A binder for this site on the eukaryotic small ribosomal subunit protein cS23 had a mixed surface to satisfy. The target's strands and loops placed hydrophobic and aromatic side chains beside charges of both signs. Covering oily groups is generally favorable, but stripping water from a neighboring charge is costly unless something takes the water's place.

Target sequence: MQKFVWKVVCLENKIAICLDQQLADKTSPVTEYFFWPQSDAWDELNKLLESKPWITLSNRIFVLNILTDLINYWDEKKSFDQSDWPLLKEKFPDVVFIYIK

The starting design was a helical minibinder of 92 residues: GKEEAREYAERALERILERMGPELVRRQAEIFFRQRRNAEEEDLPEVSAVLVASLLYDYGFEELIEAPDEEEFMEAAELLAEAFEEYLEELQ

This is the structural model for those sequences.
Amino acid sequence: MQKFVWKVVCLENKIAICLDQQLADKTSPVTEYFFWPQSDAWDELNKLLESKPWITLSNRIFVLNILTDLINYWDEKKSFDQSDWPLLKEKFPDVVFIYIK
Amino acid sequence: GKEEAREYAERALERILERMGPELVRRQAEIFFRQRRNAEEEDLPEVSAVLVASLLYDYGFEELIEAPDEEEFMEAAELLAEAFEEYLEELQ
Repeated sequence: MQKFVWKVVCLENKIAICLDQQLADKTSPVTEYFFWPQSDAWDELNKLLESKPWITLSNRIFVLNILTDLINYWDEKKSFDQSDWPLLKEKFPDVVFIYIK
Repeated sequence: GKEEAREYAERALERILERMGPELVRRQAEIFFRQRRNAEEEDLPEVSAVLVASLLYDYGFEELIEAPDEEEFMEAAELLAEAFEEYLEELQ
């Protein structure tokens, strides 16, 4: 089974999002970083993942559903401050959040 | 200021090179520089900072991300990215 992980770099008024694939004890990048809401990161990531035939439809839908929830949550809060990480970890346990403080 | 950012970048690069062998450095640089090279000039500091933060996180150097404030980190990240490119050219 393919295993993917979203990585999110939290900035002042935006987030940068990329997808990695986990292979045993290491990761391999699947996508570059896309910035939300600076661009339509969801649409860009959807198109990019669809263009990769080795990613199964099931896994693509799964990771995009997480991305949708993540973006919707960001749109409600307008920031992911470091003080938010306990709640972010609870809501998105499979997403990696990186803070530039 | 700028001197502190330069010293940070040099220290971070040394730590990265100690942990990563030349082959892994070469692979990471290829990915790192592609997005950075394609970035608009006005976005370059932010893209560099994101890519450097991601790299530091992946290899267990999270403490280096936490050290300076965001503005100082963004300046240092640009310098680190340039130093990384120079080091890779020397590895030829």

Each variant was made from the best design so far, called the template, and compared with it. Every structure and effect on binding here was computed rather than measured.

## Variant 1: Q35M

Benchmarked against the template, Q35M ranked lower for predicted binding. On binder helix 2, Q35 had rested against target E32 and Y33 and hydrogen-bonded to the Y33 backbone. Methionine kept the packing but could not make that bond, a likely reason for the decline. Binder E46 and L51 also lost contact with target F35 and Y33, respectively.

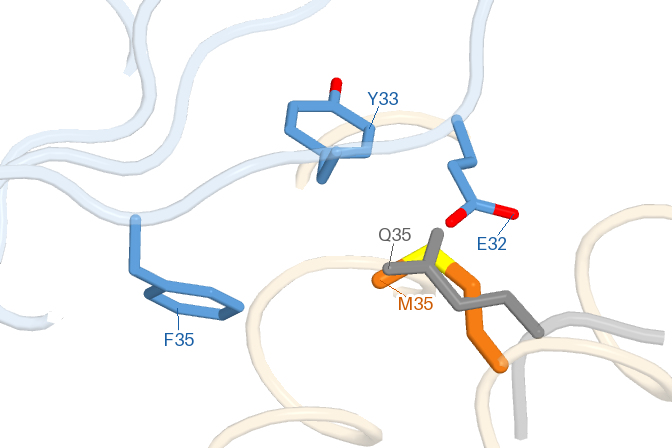
Q35M near target E32, Y33 and F35, with the old side chain gray, the new one orange and target residues blue. These views use one predicted model apiece and draw its polar contacts as dashes; the text goes by what most predictions agree on, which may be fewer bonds.

## Variant 2: V50Y

The modelled interface for V50Y was far worse than the template's. V50, on binder helix 3, had nestled among target V9, L11, A16, Y33 and F35. The tyrosine variant could not be placed reliably, suggesting that this hydrophobic cluster had no room for a large ring.

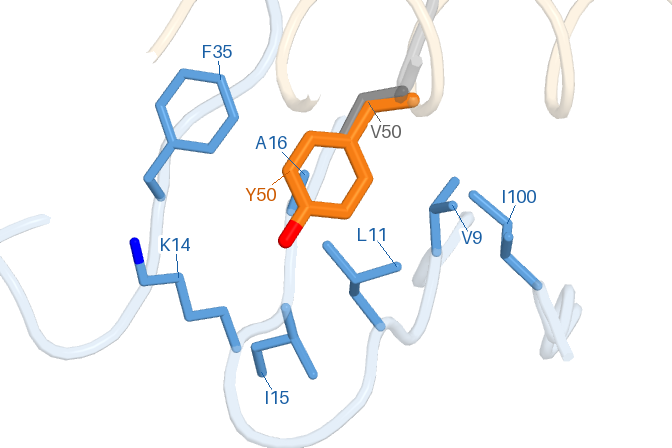
V50Y with target V9, L11, A16 and F35.

## Variant 3: E46F/D58Q

E46F/D58Q was predicted to bind less tightly than the template. Both edits removed salt bridges from binder helix 3. F46 still touched target K14 and F35 but gave up the charge pairing with K14 and the contact with L11. Q58 traded a bridge to target K7 for a hydrogen bond to the target T27 backbone. Either edit could have been responsible.

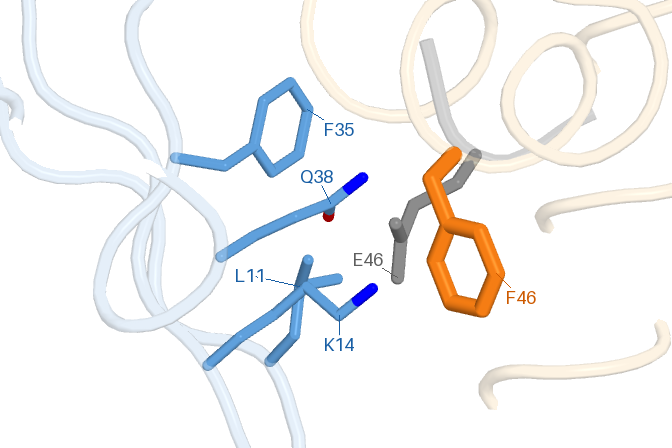
E46F beside target L11, K14 and F35.

## Variant 4: V50W/I65L

Under V50W/I65L, predicted binding was far worse, and no dependable bound arrangement emerged. I65, on binder helix 4, had only grazed the target's last four residues, whereas V50 had sat within the hydrophobic cluster. Given the tyrosine result, tryptophan's bulk was the likelier cause, although the edits were not separated.

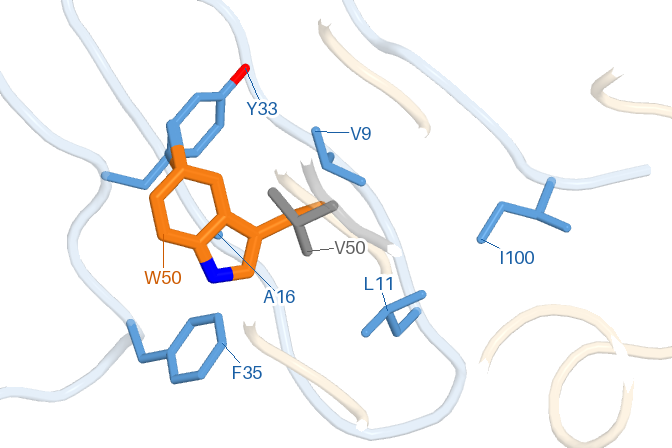
V50W among target V9, L11, A16, Y33 and F35.

## Variant 5: I31R/P68L

I31R/P68L ranked above the template for predicted binding, and both edits were carried forward. On binder helix 2, I31 had touched only target P29. Arginine kept that contact, reached target E32 and Y33, formed a salt bridge with D20 and hydrogen-bonded to the T31 backbone, though it also approached the positive K7. Binder Q28 gained contact with target P29.

In a binder loop, L68 brushed target K101, where proline had made no lasting contact. Arginine's contacts looked more impressive, but this pair alone could not assign the credit.

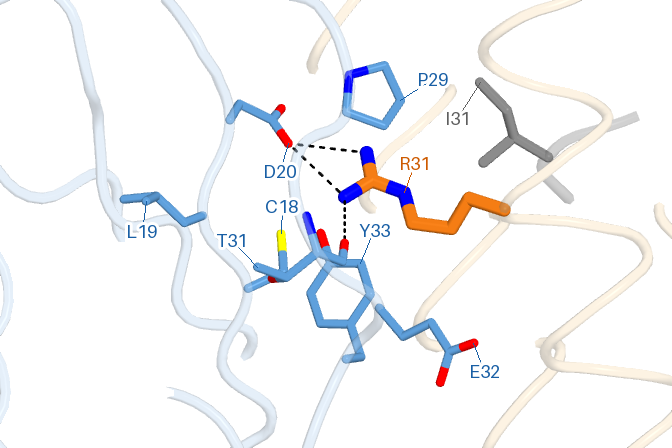
I31R with target D20, P29, T31, E32 and Y33.

## Variant 6: R31I

The computed interface for R31I was about equal to the template's, so R31 stayed. Restoring isoleucine removed arginine's polar bonds along with its closeness to target K7. I31 touched target P29 and E32, while binder R27 gained a hydrogen bond to the P29 backbone. These changes may have offset one another. The tie also hinted that P68L had contributed to the earlier gain, although its faint contact did not explain how.

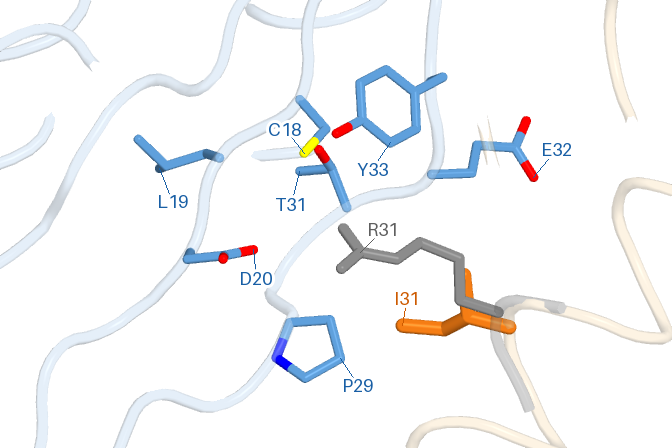
R31I near target D20, P29 and E32.

## Variant 7: E46V/L68Q

E46V/L68Q was expected to bind about as tightly as the template and was not kept. Valine lost the salt bridge to target K14 but preserved packing against L11 and F35. Q68, like leucine, only skimmed target K101. The bridge appeared dispensable here, though new contacts from binder M20 and E70 may have compensated.

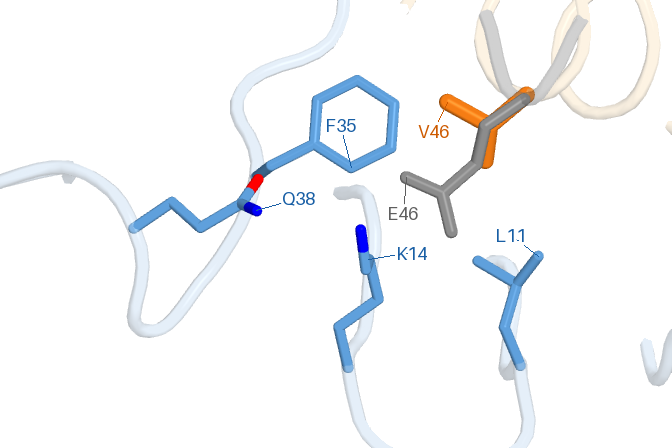
E46V beside target L11, K14 and F35.

## Variant 8: R27K/E70S

With R27K/E70S, predicted binding was essentially unaffected, and the template stood. On binder helix 2, lysine retained the contact with target P29 but lost arginine's hydrogen bond to S28. On helix 5, serine removed a negative charge near target E12, and the position still bonded to the target K101 backbone. A small loss and a small gain may have cancelled.

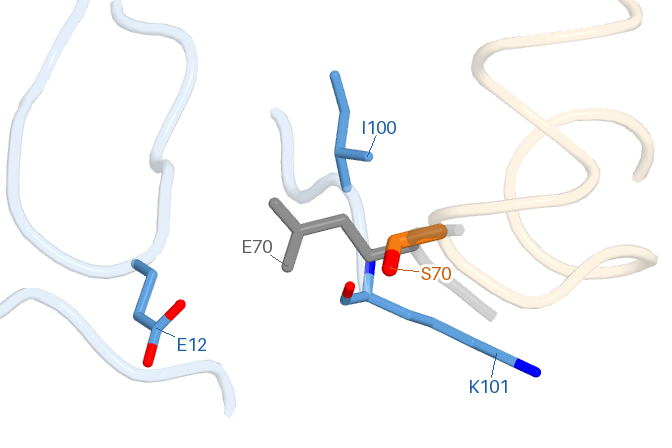
E70S near target E12, I100 and K101.

## Variant 9: R27K/Q28K

R27K/Q28K ranked level with the template for predicted binding and was set aside. Both helix 2 lysines lay against target P29, as their predecessors had. K27 again lacked the bond to target S28, and K28 brought positive charge near target K7. This stretch seemed to tolerate polar changes while its packing remained.

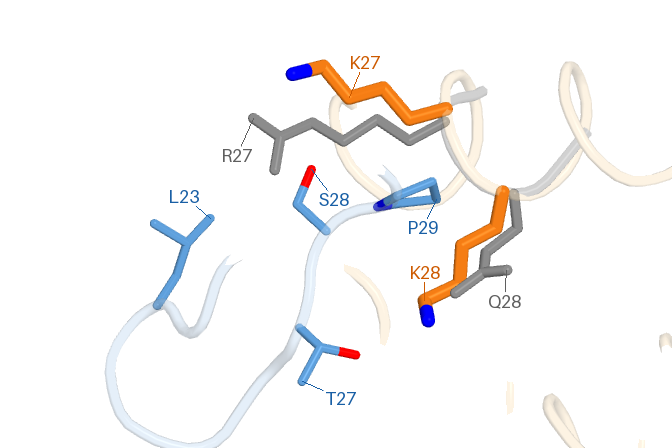
R27K/Q28K alongside target T27, S28 and P29.

## Variant 10: L51K/E66T

The modelled interface for L51K/E66T was far poorer than the template's. On binder helix 3, lysine still touched target Y33, as leucine had. On helix 4, threonine exchanged a glancing contact with target Q82 for equally faint ones with Y99 and K101. The contacts explained little. Partly burying a charge at position 51 was a plausible cost, but that edit was never tested alone.

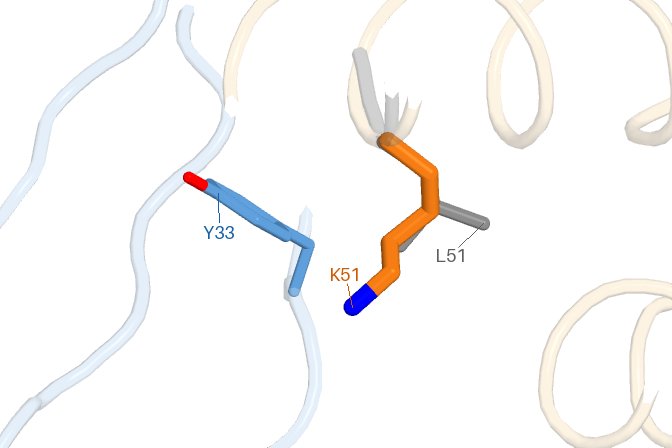
L51K next to target Y33.

## Variant 11: E70I

E70I was predicted to bind about as tightly as the template, which kept its glutamate. Isoleucine removed the like-charge pairing with target E12 and leaned against I100, but the backbone hydrogen bond to target K101 disappeared. The exchange apparently brought no net benefit.

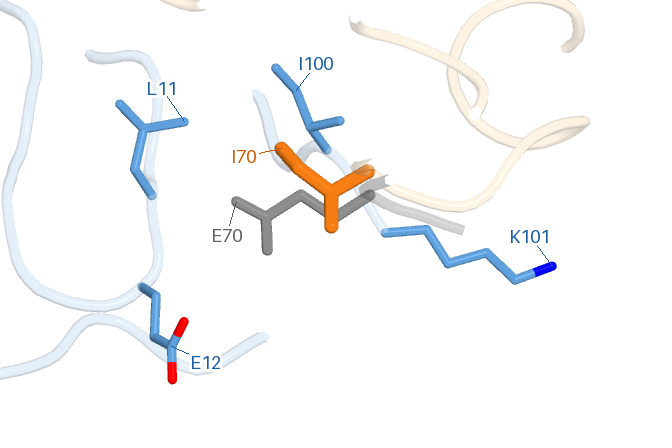
E70I with target L11, E12, I100 and K101.

## Variant 12: D58T

Under D58T, computed binding hardly changed, and the edit was not adopted. Threonine replaced the salt bridge to target K7 with a hydrogen bond and removed a negative charge near target D20. Binder S54 lost its own bond to K7. A neutral polar partner for that lysine seemed sufficient at position 58.

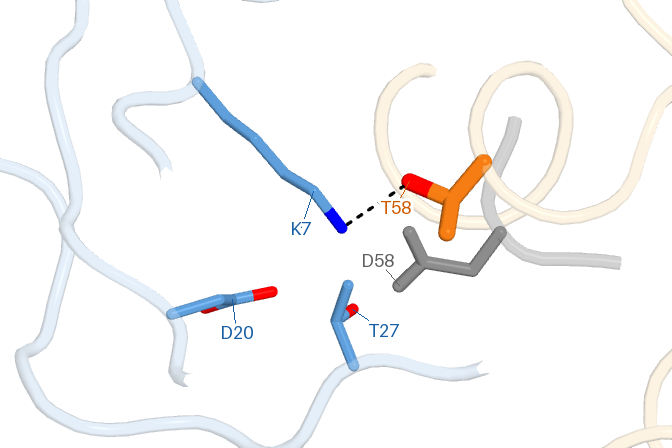
D58T near target K7, D20 and T27.

## Variant 13: D58L

Compared with the template, D58L ranked lower for predicted binding. Leucine rested against target T27 and offered K7 no polar partner. This suggested a pattern at binder position 58: aspartate and threonine engaged the lysine and fared alike, while leucine and glutamine (the latter in a double edit) did not engage it and fared worse.

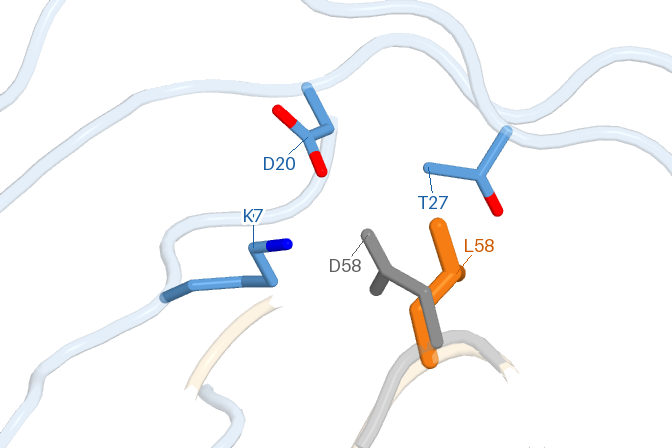
D58L near target K7, D20 and T27.

## Variant 14: N38R

The predicted interface for N38R was far better than the template's, and this variant became the new template. On binder helix 2, asparagine had scarcely reached target E32. The longer, positive arginine formed a salt bridge with it, the likeliest source of the gain. Elsewhere, the binder M20 backbone gained a bond to target K26, while binder S54 and F73 lost some packing.

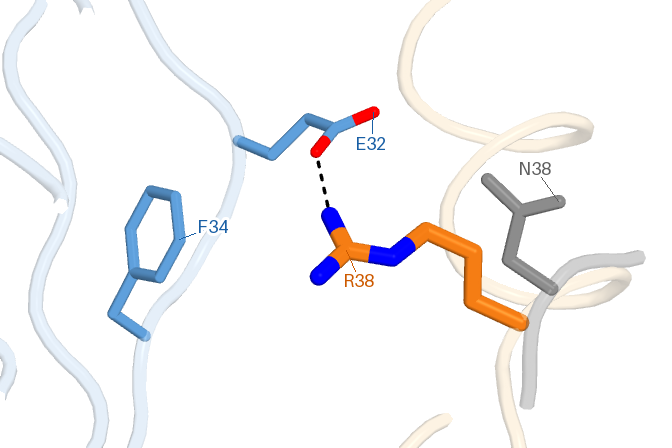
N38R beside target E32 and F34.

## Variant 15: S48A

S48A was expected to bind less tightly than the template. Neither serine nor alanine at this helix 3 position made a persistent target contact. Binder R38 picked up contacts with target F34 and E44, while binder M20 lost its bond to target K26. The effect was presumably indirect, and these shifts did not clearly explain it.

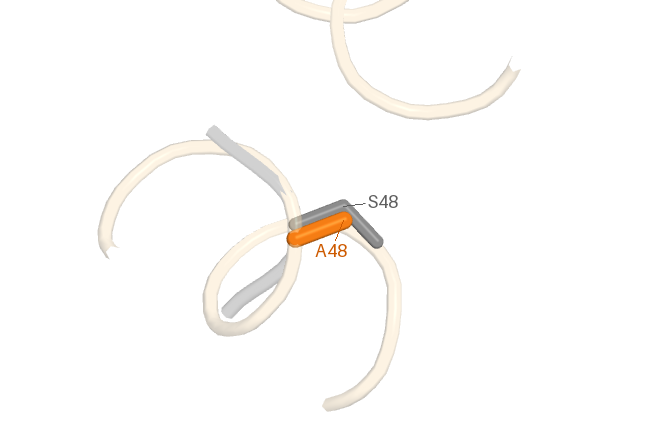
S48A, with no target residue close enough to be drawn.

## Variant 16: R38K/E46G

With R38K/E46G, predicted binding was far worse. Lysine preserved the salt bridge to target E32, but glycine gave up all of E46's contacts with target L11, K14 and F35. Since valine had been tolerated there, lost packing or glycine's tendency to loosen helices offered a reasonable explanation. A cost from R38K could not be excluded.

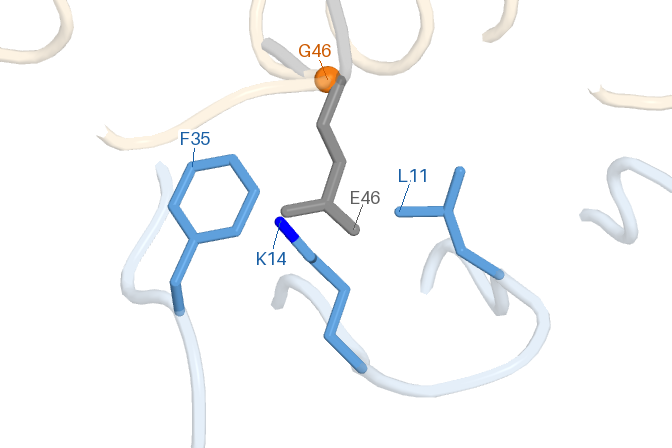
E46G with target L11, K14 and F35.

## Variant 17: F32V

F32V ranked far below the template for predicted binding. Neither side chain at this helix 2 position held on to the target, yet nearby binder R34 lost its packing and salt bridge with target E32. The phenylalanine may have supported the binder's own fold, keeping its neighbors in position.

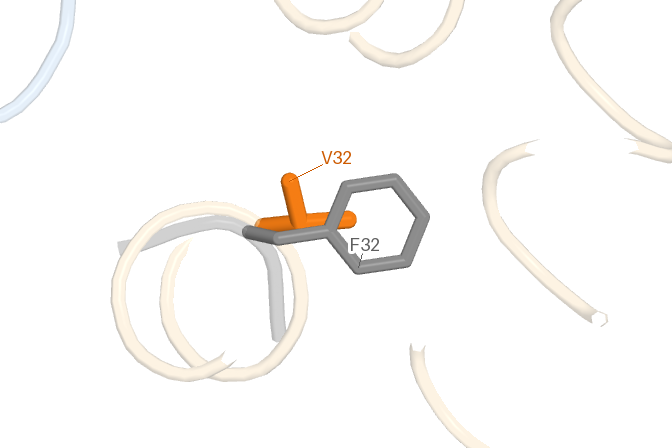
F32V, with no target residue within drawing distance.

## The final design

The best design was variant 14, which carried I31R/N38R/P68L and ranked far above the start for predicted binding, with a confidently modelled interface.

Final sequence: GKEEAREYAERALERILERMGPELVRRQAERFFRQRRRAEEEDLPEVSAVLVASLLYDYGFEELIEALDEEEFMEAAELLAEAFEEYLEELQ

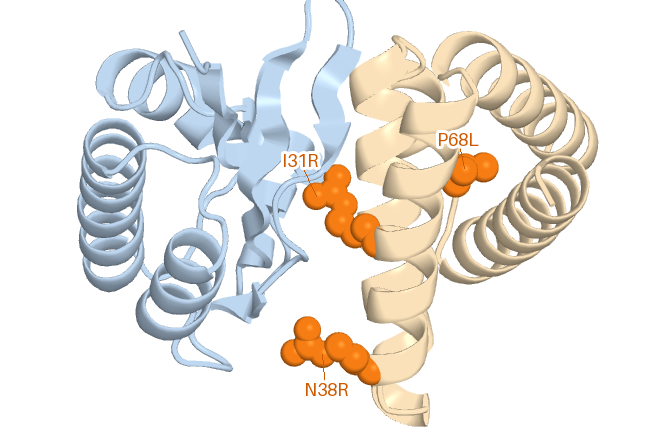
The whole final complex, with the target pale blue, the binder pale orange and side chains that differ from the start as orange spheres.

## What the target wanted

The predictions favored a compact hydrophobic center on binder helix 3. V50 fitted among target V9, L11, A16, Y33 and F35, flanked by binder V47 and L51, while binder A53 and Y57 covered target V96, I98 and I100. At the edges, binder position 58 did best with a polar partner for target K7, and position 46 with a side chain that reached both target L11 and F35.

On helix 2, they favored long, positive side chains facing target E32, with R38 the best-supported gain and R34 beside it. Binder Q35 supplied a hydrogen bond to the target backbone, while position 31 accepted either arginine or isoleucine.

The predictions argued against large aromatics at binder position 50 and nonpolar replacements at 35 or 58, and, less certainly, against lysine at 51 or glycine at 46. They also favored keeping binder F32 and S48, which mattered even without a steady contact with the target.